Designing a minibinder against the IPT/TIG domain of Dictyostelium discoideum contact site A protein

Target sequence: PTITAVSNGKFGVPTYITITGTGFTGTPVVTIGGQTCDPVIVANTASLQCQFSAQLAPGNSNFDVIVKVGGVPSTGGNGLFKYT

Starting binder: MSKQELIERMEYALKKAQEFERDPSEKRMKEIDRSRVDVMDFAFRLHKEAPGEFSPEDPALLFNINLDLDADLGPGDVKELMVKLRRNIALLQ

A model of the two together, with the target as the first chain:
Amino acid sequence: PTITAVSNGKFGVPTYITITGTGFTGTPVVTIGGQTCDPVIVANTASLQCQFSAQLAPGNSNFDVIVKVGGVPSTGGNGLFKYT
Amino acid sequence: MSKQELIERMEYALKKAQEFERDPSEKRMKEIDRSRVDVMDFAFRLHKEAPGEFSPEDPALLFNINLDLDADLGPGDVKELMVKLRRNIALLQ
């Protein structure tokens, strides 16, 4: 799968992440900064949402987003998640 | 957990939006914000825990409901939120 866009998070509150890309089939597993983003709702092969309940370290860091489909990790998601 | 409970939570959010429109305040805006989060949390949980409540097309419907509610809303957006809530409630029924 590939990732082309990731919505921003809001620090201090639960965050709902929209991910745009390709190859979103089956039951994708999503991580952001190494933390799971679940549950996952797959709208179509190019769009999914997930609920991100973890809080990553605050600051100006950008975090990697990985979508795994059938054990195959995505490309393109490195550094796409940040807090606004 | 059921689709009807999702509808009830969306109706509650609509009620809070209506209250804001009658008497705008920061307090009522925060009530809208809390109710939107409650709907989205429930939608994700319903999808995960009760998949038999929906037809195969319903993940796209839930996705669109959450997009409508996750917008970064200010006081000037509440009328549009009400329109979206009414439309999404109708689509669930």

All structures and binding effects described here were computed, and none were measured.

The first step was F44H/K48R/F63L/L67G, and modelling suggested far poorer binding. In the starting binder, Phe44 on helix 2 lay against the target's Tyr16, Pro39, Ile41, Gln49, Cys50 and Gln51, while Lys48 formed a salt bridge with target Asp38. Phe63 on helix 3 covered a neighbouring patch, and Leu67 grazed it. The variant had no reliable docked structure. Shrinking both phenylalanines and putting glycine into a helix could each have hurt.

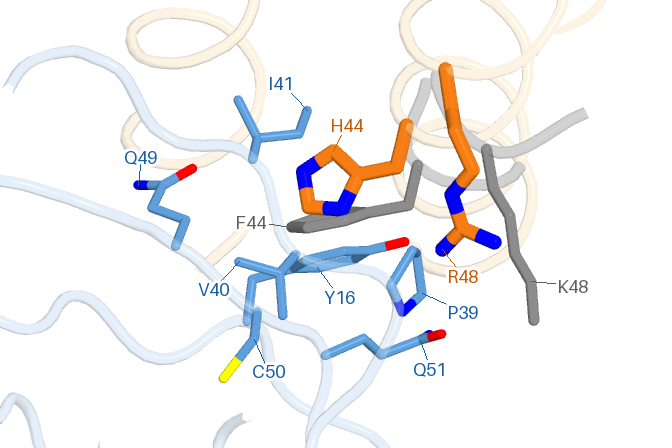
F44H and K48R near target Tyr16, Pro39 and Ile41, with old side chains gray, new ones orange and target residues blue. Only one of the repeated predictions is pictured each time, with dashes for its possible hydrogen bonds; the discussion ignores those that don't recur across predictions.

In the starting binder, A43M/D70Q/N88D/A90K boosted predicted binding greatly, and this became the best design so far. The new Met43 on helix 2 just reached target Ile41, Gln70 on helix 3 touched target Tyr16 more lightly than the aspartate had, and the two helix 4 positions made no lasting contact. Binder Asp41 gained a backbone hydrogen bond to Tyr16, and binder Asn66 settled against Tyr16 and Gln49, although Phe44 lost Gln51. The helices may have seated better, but no single substitution could be credited.

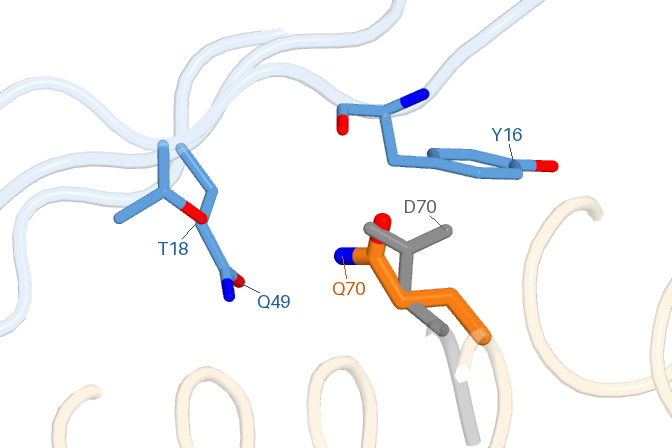
D70Q with target Tyr16, Thr18 and Gln49.

After F44W, computed binding fell far below the best design so far. Tryptophan kept the phenylalanine's partners and recovered target Gln51, while binder His47 reached target Pro39 and binder Gln70 bonded to the Tyr16 backbone. However, binder Asp41 lost its hydrogen bonds to Tyr16 and Gln51. The larger ring probably disturbed the fit of helix 2, at a cost the added contacts did not repay.

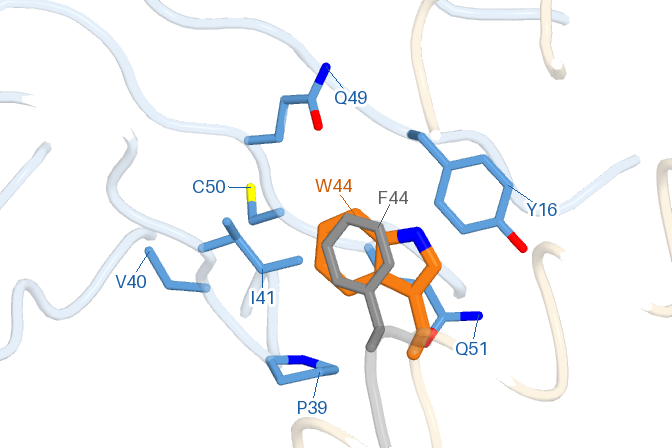
F44W with target Tyr16, Pro39, Ile41 and Gln51.

With M40Q/F44H/P59F/L67R in place, the binder was expected to bind much worse. Met40 on helix 2 had rested on target Tyr16, and Pro59 and Leu67 on helix 3 had only skimmed the target. No dependable complex emerged. Making both Met40 and Phe44 more polar plausibly weakened the hydrophobic contact around Tyr16.

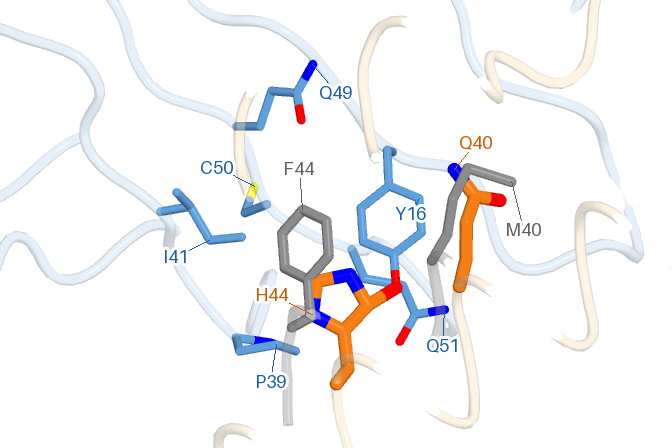
F44H and M40Q with target Tyr16, Pro39 and Ile41.

Modelling D41S/K48E/L62K/F63Q also suggested far poorer binding, and left the binder's placement uncertain. Glutamate at 48 would face target Asp38 with a like charge, and serine at 41 might fall short of target Gln51. On helix 3, Leu62 had leaned on target Ile41, and Phe63 on target Thr18, Ala43, Ser47, Leu48 and Gln49. Lysine and glutamine would be costly to bury there.

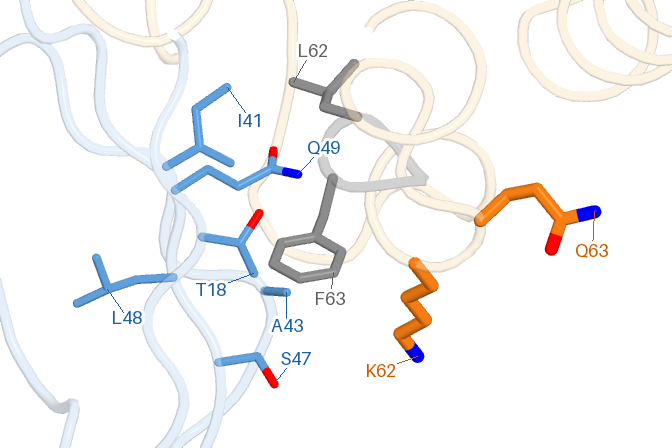
F63Q and L62K, overlaid on the earlier pose, with target Thr18, Ile41, Ala43 and Gln49.

M40L/H47M/P59W/A60K sharply reduced predicted binding, again without a credible complex. Binder Met40 and His47 had contacted target Tyr16 and Ile41, respectively, while Pro59 and Ala60 sat lightly against the target strand carrying Ala43. Tryptophan and lysine may have been too bulky for that close approach.

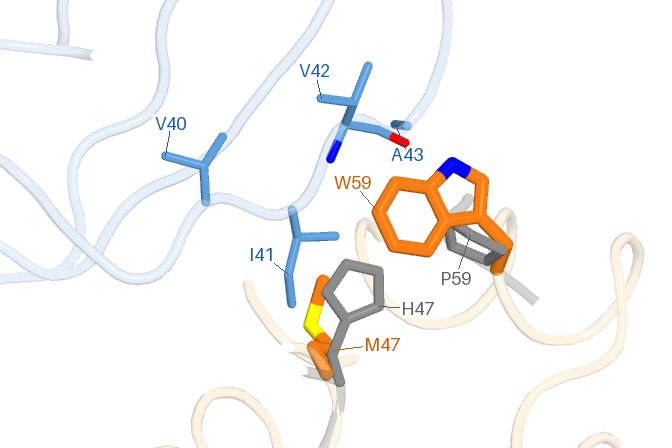
P59W and H47M, overlaid on the earlier pose, with target Val40, Ile41, Val42 and Ala43.

After F63V, computed binding stayed about level, and the substitution was not kept. Valine gave up target Thr18, Ser47 and Leu48 and the backbone hydrogen bond to Gln49. It still touched Ala43 and Gln49 and picked up Ile41, while binder Ala60 closed onto target Ala43. This repacking apparently made up for the missing ring.

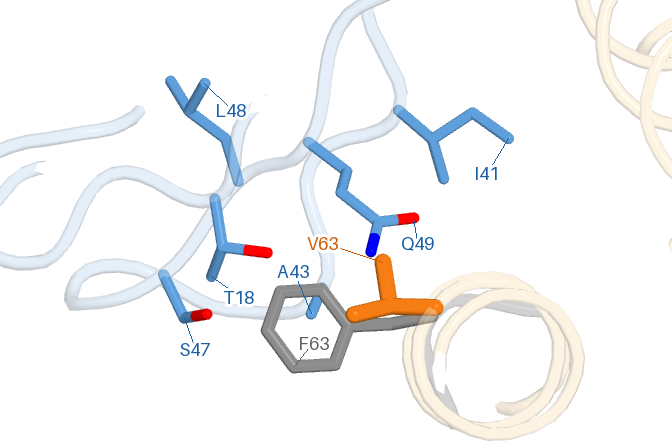
F63V with target Thr18, Ile41, Ala43 and Gln49.

With N66Q alone, the binder was expected to bind far worse. Asn66 on helix 3 had nestled against target Tyr16 and Gln49 and hydrogen-bonded to the latter. Glutamine offers the same amide one methylene further out, yet no trustworthy pose was found. I read this as a tight constraint on side-chain length.

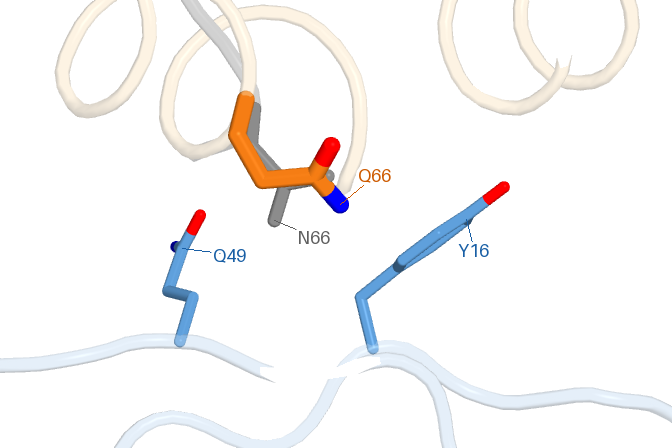
N66Q with target Tyr16 and Gln49.

Modelling F44Y/K48E/A60S/L62A suggested much poorer binding and gave no convincing arrangement. The set added a hydroxyl to the closely packed ring at 44, reversed the charge facing target Asp38, made position 60 more polar and trimmed the leucine that met target Ile41. Any of these could have contributed.

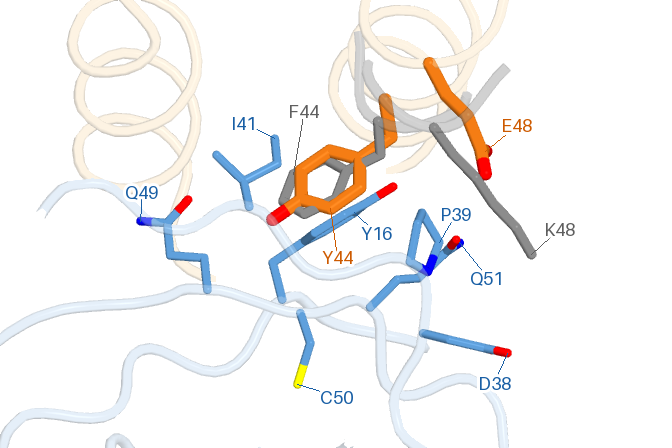
F44Y and K48E with target Tyr16, Asp38, Pro39 and Ile41.

D33N/D41N/D58E/G74Y improved predicted binding, and all four substitutions were carried forward. Only position 41 was in steady contact with the target, unlike 33 on helix 2, 58 on helix 3 and 74 in a loop. Asn41 kept the aspartate's hydrogen bonds and added another to target Tyr16. An amide can donate as well as accept, which may suit this uncharged patch, but the other substitutions could also have supplied the gain.

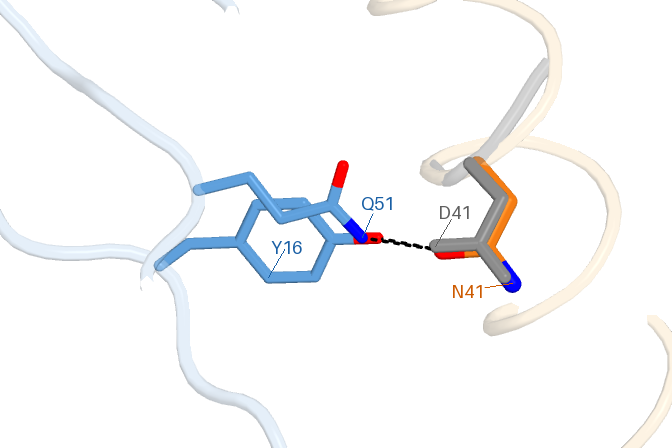
D41N with target Tyr16 and Gln51.

After K30N, computed binding was essentially unchanged, so the lysine stayed. This helix 2 position had no persistent target contact with either residue, which fitted the result.

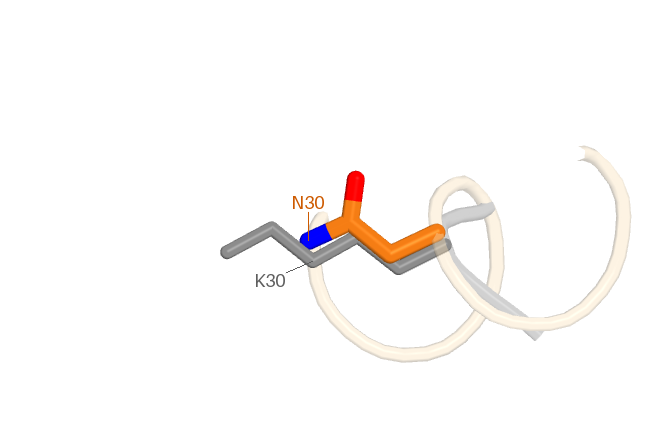
K30N, with no target residue near enough to draw.

With V37A in place, the binder was expected to bind better, and this became the best design so far. Both valine and alanine only brushed target Tyr16 from helix 2, and binder Asn41 actually lost its extra hydrogen bond to that tyrosine. The contacts did not explain the gain, though alanine's greater helix propensity may have helped.

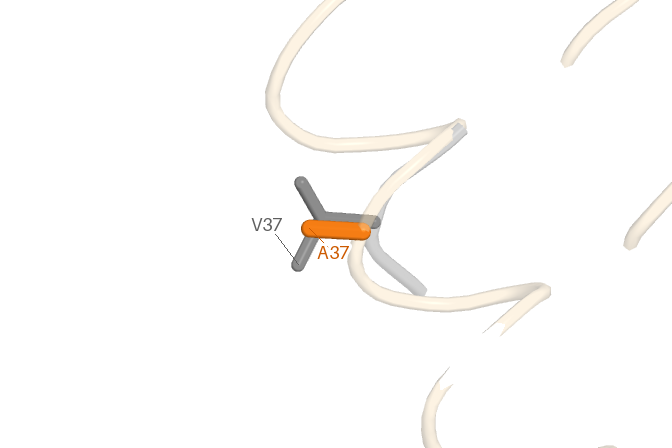
V37A, with no target residue close enough to show.

Modelling F44M/H47I/N66Y/D72Y suggested far poorer binding, with no well-defined complex. The set removed the ring at 44, changed the side chain meeting target Ile41 and put a large aromatic at 66, where even glutamine had been unfavourable. It also removed the charge of loop residue Asp72, which had formed a salt bridge with target Lys10.

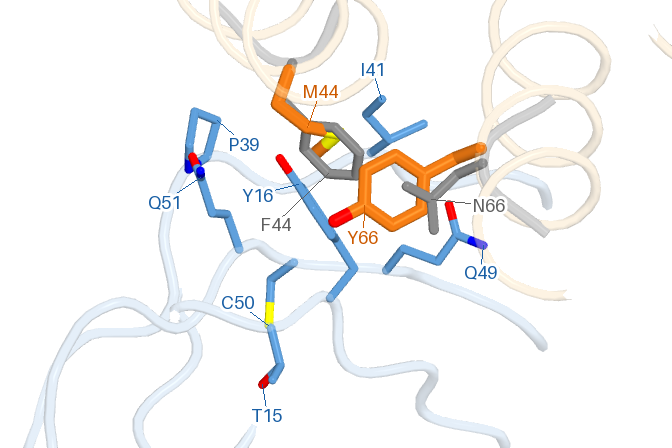
F44M and N66Y, overlaid on the earlier pose, with target Tyr16, Pro39, Ile41 and Gln49.

In this binder, F63Y reduced predicted binding and was dropped. Tyrosine retained all of the phenylalanine's contacts, including the backbone hydrogen bond to target Gln49, so these gave no explanation. Since nonpolar valine had been tolerated in an earlier background, the cost may have come from partly burying a hydroxyl without a partner.

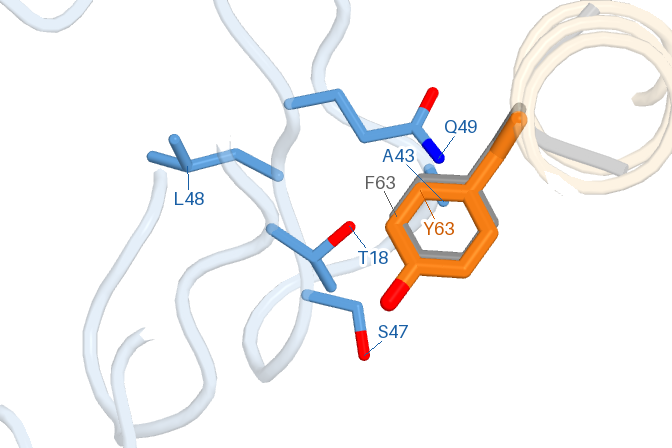
F63Y with target Thr18, Ala43, Ser47, Leu48 and Gln49.

After M40L/L62T/L67S/Q70I, computed binding dropped steeply. Binder Leu40 and Ile70 both met target Tyr16, Ser67 gained a hydrogen bond to target Gln49, and Phe44 regained Gln51. But Thr62 only grazed the target's Ile41, which leucine had pressed against, and binder Asn66 lost its packing with Tyr16 and Gln49. Those losses along helix 3 seemed to outweigh the gains.

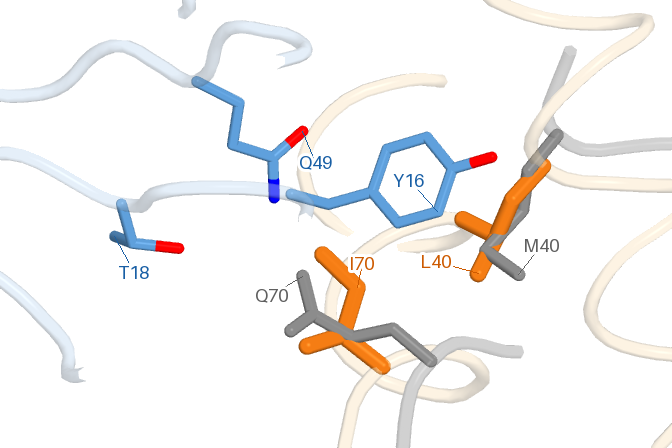
Q70I and M40L with target Tyr16, Thr18 and Gln49.

With M40R/R45M/A60G/F63V in place, the binder was expected to bind much worse, and it could not be placed reliably. Binder Arg45 and Ala60 had made only glancing contacts, with target Pro39 and Ala43. Valine at 63 had been tolerated alone, but binder Ala60 had then packed against the target, and glycine would remove that support. A charged arginine replacing Met40 beside target Tyr16 was another suspect.

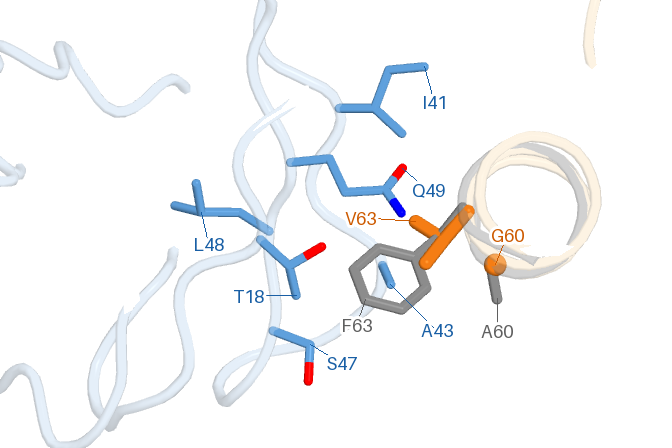
F63V and A60G, overlaid on the earlier pose, with target Thr18, Ile41, Ala43 and Gln49.

The best design overall carried D33N/V37A/D41N/A43M/D58E/D70Q/G74Y/N88D/A90K. It had a confidently modelled interface and was predicted to bind far better than the starting binder.

Final binder: MSKQELIERMEYALKKAQEFERDPSEKRMKEINRSRADVMNFMFRLHKEAPGEFSPEEPALLFNINLDLQADLYPGDVKELMVKLRRDIKLLQ

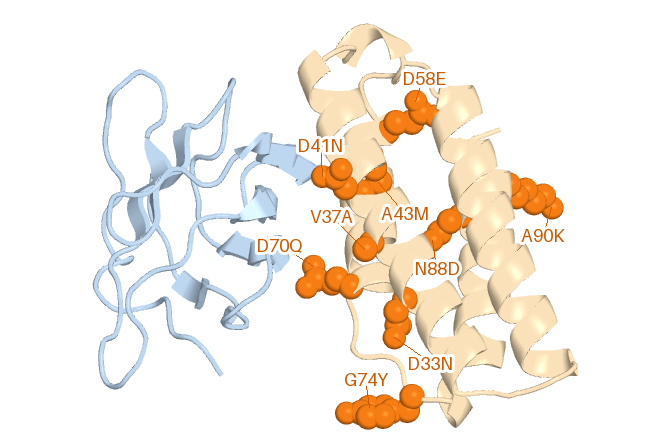
The final complex, with the target pale blue, the binder pale orange and side chains that differ from the start as orange spheres.

The predictions favour a binder that covers the target's strands around Tyr16, Pro39, Ile41 and Gln49 with closely fitted side chains from helices 2 and 3. On the binder, that means phenylalanine at 44, a nonpolar residue at 63 (phenylalanine, or valine with Ala60 beside it) and the short amide of Asn66 against target Gln49. Met40, His47 and Leu62 complete the packing, Asn41 hydrogen-bonds to target Tyr16 and Gln51, and Lys48 and Asp72 pair with target Asp38 and Lys10, although none of these was changed on its own.

The predictions disfavour extra bulk at 44 or 66, a hydroxyl on the ring at 63, and replacing several central contacts at once. The modelled gains came with the central hydrophobic residues left intact and changes made at or beyond the rim of the interface.